The target is a MoaD/ThiS family protein from Planctomycetia.

Target sequence: MIRIGFSSTRWKRTIMTQWQVTLEFSGPLQRAMQTRELTVTGTGPCTLASILAALLVAQPRAAQALAVPADSVATTLPPGLLVLRNRVLLPLKPETSVTPGERLTLMPMISGG

Starting binder sequence: QEEEEFEFENEEALEYYVDNYPPVFLKNMSIFDDLINGDDEARAEFFADYDEEQISLVIDIYRALYDYWKRRQ

All structures and binding outcomes described here are computed predictions, not measurements.

## Trial 1: N10S/Y21F

N10S/Y21F improves predicted binding and becomes the template, the design that further mutations build on. Binder residue 10, in a loop, gives up its contact with target V88, while the aromatic ring at 21 moves from target P79 to M109, a suitable nonpolar partner. Binder E7 also gains backbone hydrogen bonds to target R87 and L89. This strand-like pairing may contribute, but neither mutation can be credited alone.

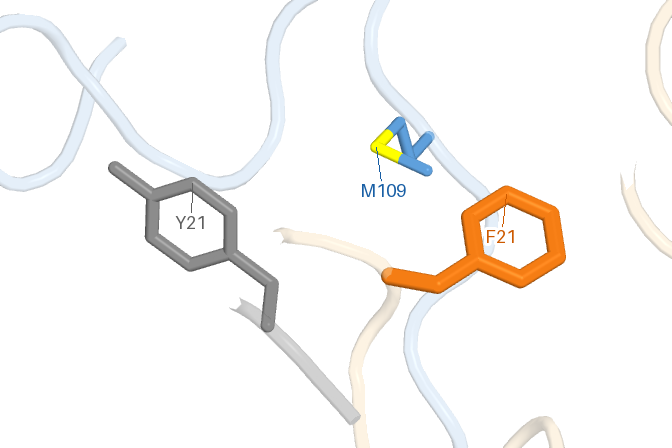
Y21F beside target M109, with the old binder overlaid on the new pose, the old side chain gray, the new one orange and the target blue. Each close-up shows one of several predicted models, with close polar atoms joined by dashes; the text goes by what most predictions agree on, which may be fewer bonds.

## Trial 2: P22A/L65W

With P22A/L65W, predicted binding is reduced, and the template stays. Binder loop residue 22 loses its contact with target M109, and the bulky tryptophan in helix 4 finds no lasting partner where leucine grazed M109. Binder Y17 also loses a hydrogen bond to the target L90 backbone. Poorer packing around M109 is a plausible cause.

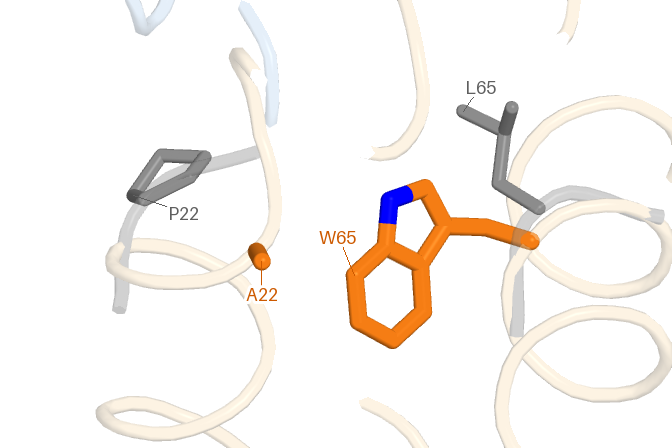
P22A/L65W, with the old binder overlaid on the new pose and no target residue near enough to draw.

## Trial 3: E7V/F46L

Predicted binding is unchanged by E7V/F46L, which is not kept. Binder V7 retains the backbone hydrogen bonds to target R87 and L89, which need no glutamate side chain, and adds contact with V88. In binder helix 3, leucine rests against target I110 as phenylalanine did, suggesting that either nonpolar side chain serves.

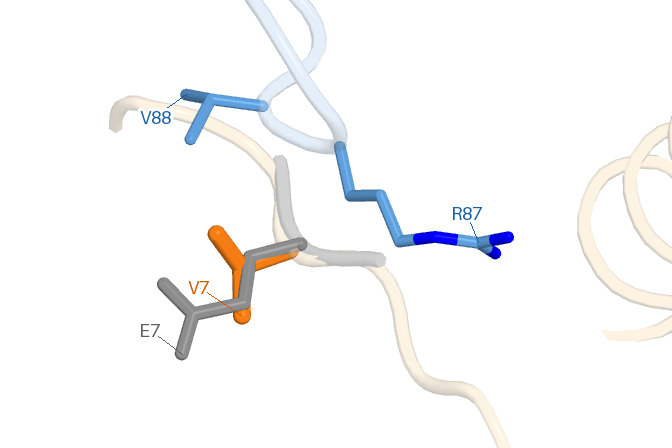
E7V with target R87 and V88.

## Trial 4: E7I/E12K/L65M

E7I/E12K/L65M reduces predicted binding and is discarded. In binder helix 1, the charge reversal at 12 removes a salt bridge to target K93. The backbone pairing also frays, as binder residue 7 loses its bond to target R87 and binder E9 its bond to L89. These losses probably outweigh the fuller contact between binder M65 and target M109.

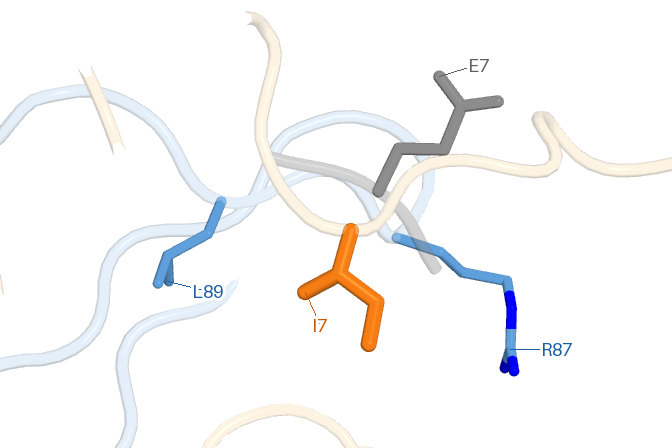
E7I with target R87 and L89.

## Trial 5: Y17R/F46W

For Y17R/F46W, predicted binding is reduced, so the template stands. Binder Y17, in helix 1, lies among target L82, L89, L90 and L92 and hydrogen-bonds to the backbone of V83 and L90. Arginine keeps contact with L82 and L89 but bonds to the P79 and L81 backbone instead, and its charge probably suits this leucine-rich patch poorly. Binder W46 retains target I110 and also reaches G112.

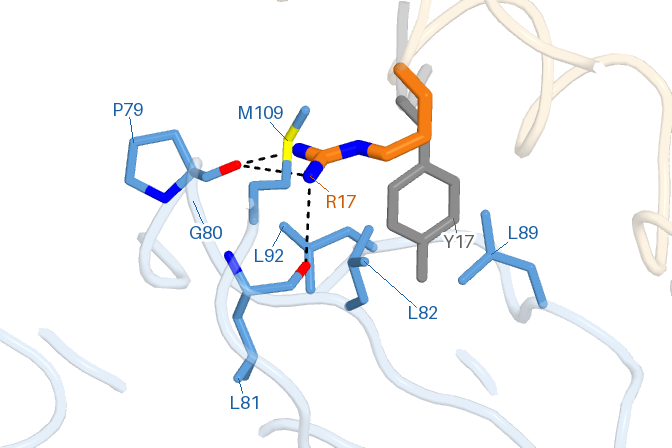
Y17R with target P79, G80, L81, L82, L89, L92 and M109.

## Trial 6: Y17T/D51S/Y62V

Y17T/D51S/Y62V also reduces predicted binding and is dropped. The short threonine at binder position 17 reaches only target L92. In helix 4, binder V62 keeps target M109 but loses the I110 contact and the hydrogen bonds to the P108 and I110 backbone. Binder residue 51 has no persistent contact either way, so the tyrosine replacements are the likelier causes.

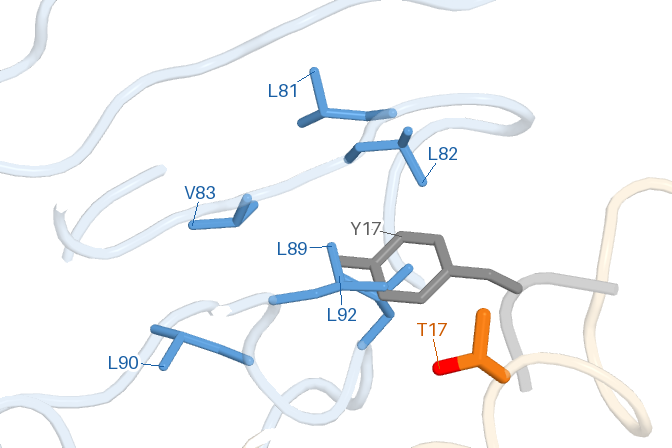
Y17T with target L81, L82, V83, L89, L90 and L92.

## Trial 7: Y16T/V24Q/V58L

Y16T/V24Q/V58L improves predicted binding and becomes the template. In binder helix 1, T16 preserves the tyrosine's contacts with target L92 and K93 and the hydrogen bond to the L92 backbone, so the ring appears dispensable. Binder residue 24 stays clear of the target. In helix 4, binder L58 meets target M107 as valine did, and Q54 now joins it. A snugger fit around M107 may help, though the contacts change little.

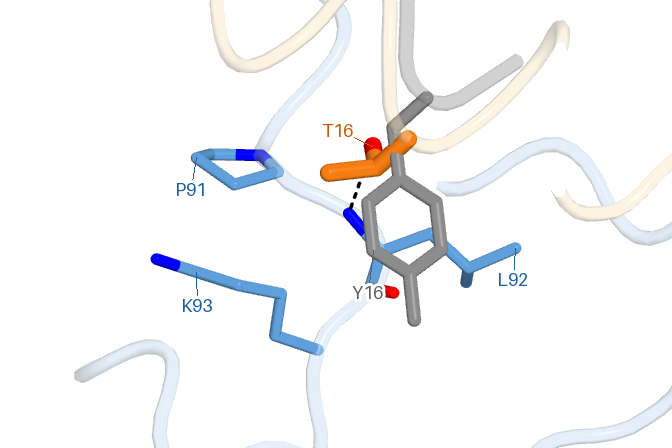
Y16T with target P91, L92 and K93.

## Trial 8: E3P/Y62A

Predicted binding is improved by E3P/Y62A, and both mutations are carried forward. Binder residue 3 makes no lasting contact before or after. In this template, binder Y62 touches only target M109, and alanine keeps that contact. Binder F47 and I61 now reach M109 too, while E53 loses a salt bridge to target R87. Removing the ring may let neighbors close around the methionine, although a role for the proline cannot be excluded.

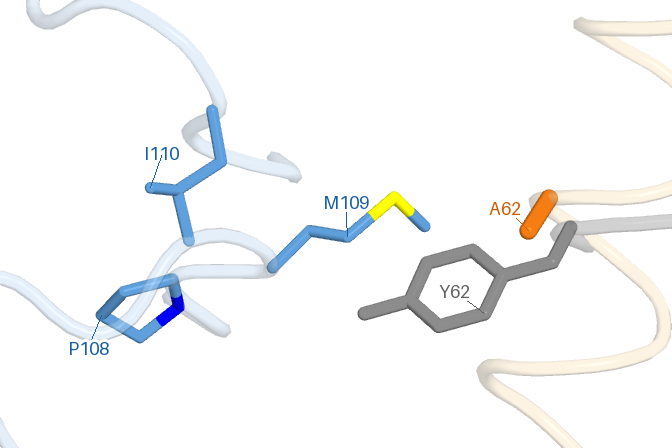
Y62A with target P108, M109 and I110.

## Trial 9: E2N/Q54E

E2N/Q54E leaves predicted binding unchanged and is not adopted. Binder residue 2 remains out of contact. In helix 4, binder E54 keeps target M107 and adds a hydrogen bond to S26, whose hydroxyl suits a carboxylate. Target M109 gains binder F32 but loses F47 and A62, so gains and losses may cancel.

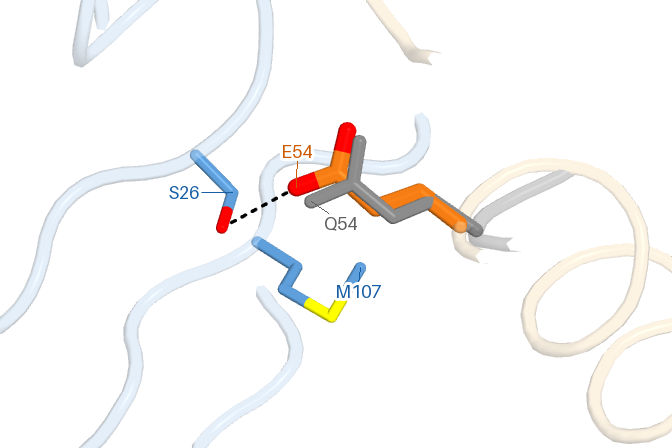
Q54E with target S26 and M107.

## Trial 10: N20S/Q54E/R71E

With N20S/Q54E/R71E, predicted binding is again unchanged, and the template is retained. At the end of binder helix 1, S20 keeps the asparagine's hydrogen bond to the target G80 backbone but no longer reaches L92. Binder E54 again bonds to target S26 with no net benefit, and residue 71 stays off the interface.

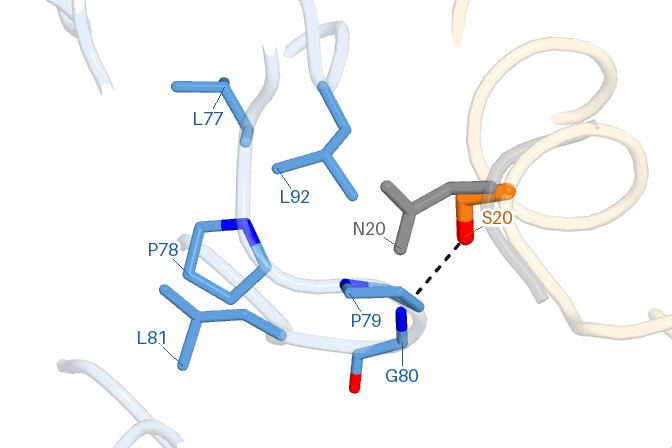
N20S with target L77, P78, P79, G80, L81 and L92.

## Trial 11: E5S/R43F

E5S/R43F yields unchanged predicted binding and is set aside. Binder loop residue 5 only brushes target R87 as either glutamate or serine, and residue 43, in helix 3, has no sustained contact in either form. Small shifts elsewhere appear to balance, with binder L58 gaining contact with target M109 and F47 losing it.

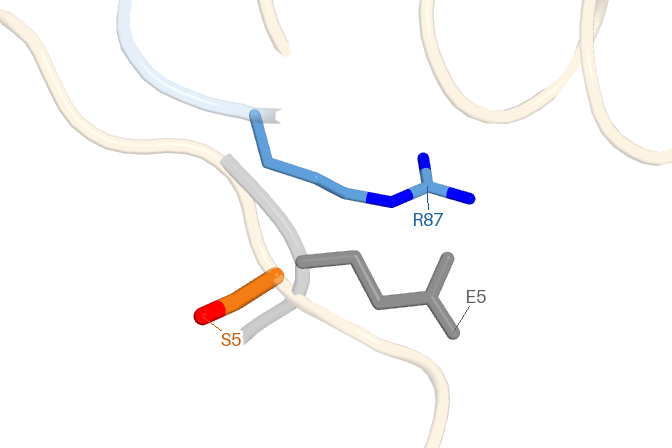
E5S with target R87.

## Trial 12: E5M/Y17W/Y50P

Predicted binding is sharply reduced by E5M/Y17W/Y50P, which is rejected. Binder W17 loses target L89 and L90 and shifts toward G80 and M109, hydrogen-bonding to the L81 backbone. Binder loop residue Y50 spans target S26, G27, P28, M107 and P108 and bonds to the P108 backbone, and proline keeps none of this. A new backbone hydrogen bond between binder M5 and target R87 evidently cannot offset the disruption at both tyrosine sites.

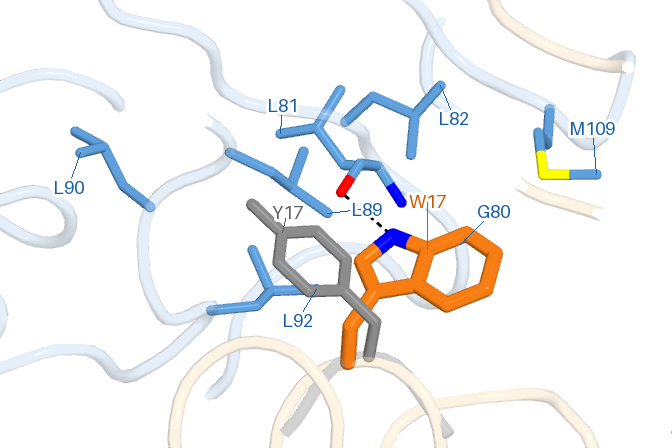
Y17W with target G80, L81, L82, L89, L90, L92 and M109.

## Trial 13: E7Q/Y17P/I61V

E7Q/Y17P/I61V greatly reduces predicted binding and is not kept. The binder shifts on the target. Binder P17 touches only target L82 and L92 and loses the tyrosine's hydrogen bonds; proline may also distort helix 1. In helix 4, the shorter V61 keeps target L82 but loses L89 and M109. Binder Q7 preserves the backbone pairing, pointing to positions 17 and 61 as the likelier causes.

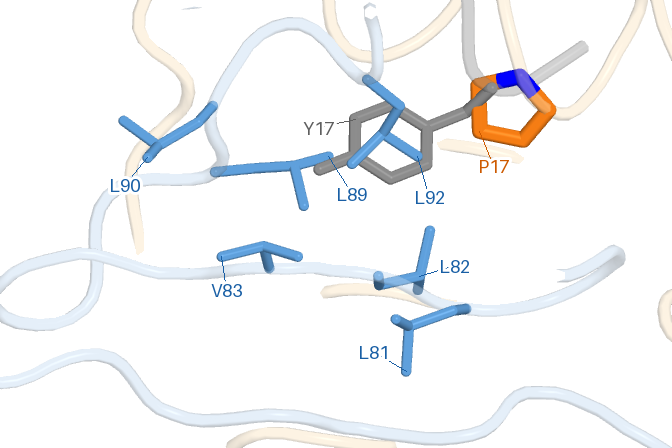
Y17P with target L81, L82, V83, L89, L90 and L92.

## Trial 14: F8S/F25L

After F8S/F25L, predicted binding is unchanged, and the template stays. Binder loop residue 8 loses target L89, and residue 25, in helix 2, loses I110. New contacts, including binder F32 with target M109 and binder L57 with target L84, may compensate. Neither ring appears essential in this template.

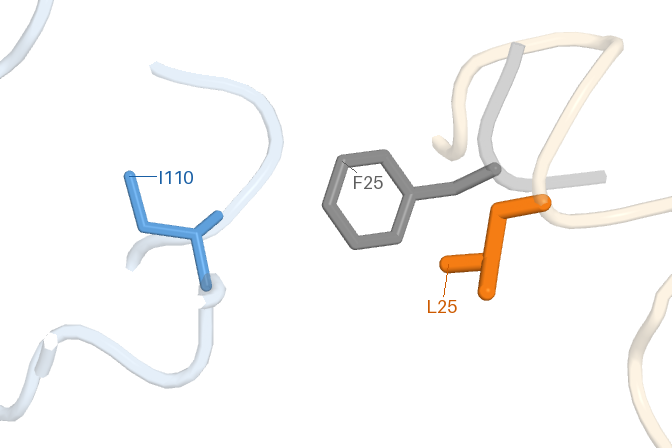
F25L with target I110.

## Trial 15: E5S/F46M

E5S/F46M leaves predicted binding unchanged and is not retained. Binder S5 forms a backbone hydrogen bond with target R87, which glutamate only skimmed. Binder residue 46 gives up a marginal contact with target M109, and its neighbor F47 also loses M109. These small changes seem to offset each other.

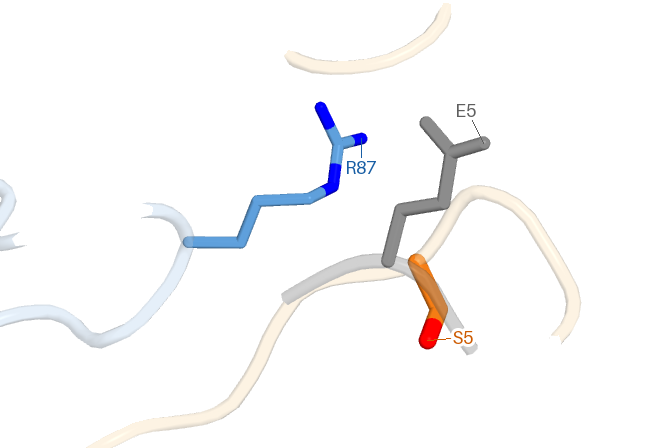
E5S with target R87.

## Trial 16: N20S/I31M/R43F

N20S/I31M/R43F improves predicted binding and is kept. Binder S20 holds the hydrogen bond to the target G80 backbone and trades contact with L92 for P79. Binder residues 31 and 43 make no lasting target contact, but F32 gains target M109 and F46 gains P28 and P108, while I61 and A62 lose M109. Repacking of helices 2 and 3 may explain the gain. N20S and R43F each appeared earlier without benefit, but different accompanying mutations prevent crediting I31M alone.

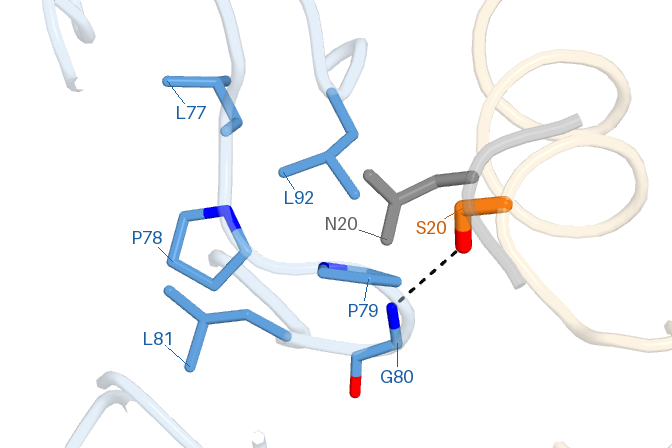
N20S with target L77, P78, P79, G80, L81 and L92.

## Final design

The best design is that of trial 16, carrying E3P/N10S/Y16T/N20S/Y21F/V24Q/I31M/R43F/V58L/Y62A. Its predicted binding is much improved over the start, and its interface is modelled with confidence.

Final binder sequence: QEPEEFEFESEEALETYVDSFPPQFLKNMSMFDDLINGDDEAFAEFFADYDEEQISLLIDIARALYDYWKRRQ

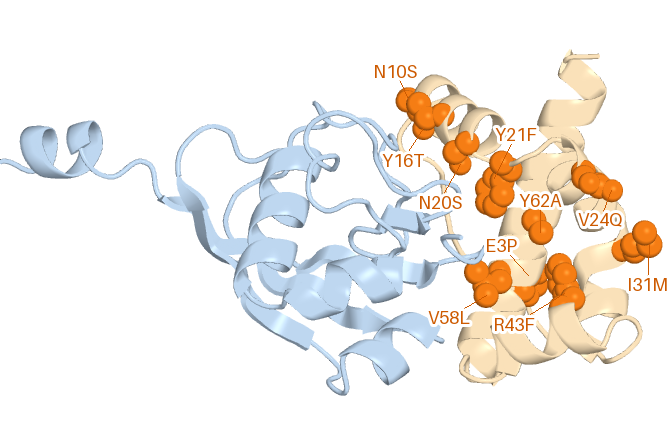
The final complex, with the target pale blue, the binder pale orange and side chains that differ from the start as orange spheres.

## What the target wants

The predictions favor tyrosine at binder position 17, where a ring meets target L82, L89, L90 and L92 and a hydroxyl can reach the backbone. Every design replacing it, whether with arginine, threonine, tryptophan or proline, has reduced predicted binding, although each carries other mutations.

Target M107 through I110 favors nonpolar partners, supplied by binder F21, F25, F32, F46, F47, L57 and L58, with some tolerance at 25 and 46. Binder Y50 bridges this patch and target S26 through P28, while I61 covers target L82 and L89. Small residues suffice at binder positions 16 and 20, which hydrogen-bond to the target backbone, and alanine suffices at 62.

Binder positions 7 and 9 pair through their backbone with target R87 and L89. Around the rim, acidic binder residues E4, E9, E12 and D49 complement target R87, R85, K93 and R31, respectively.

The predictions argue against replacing Y17 and, less conclusively, against proline at 50, shortening P22 or I61, enlarging L65 and reversing the charge at 12. An added hydrogen bond at 5 or 54 brings no predicted gain in the combinations tried.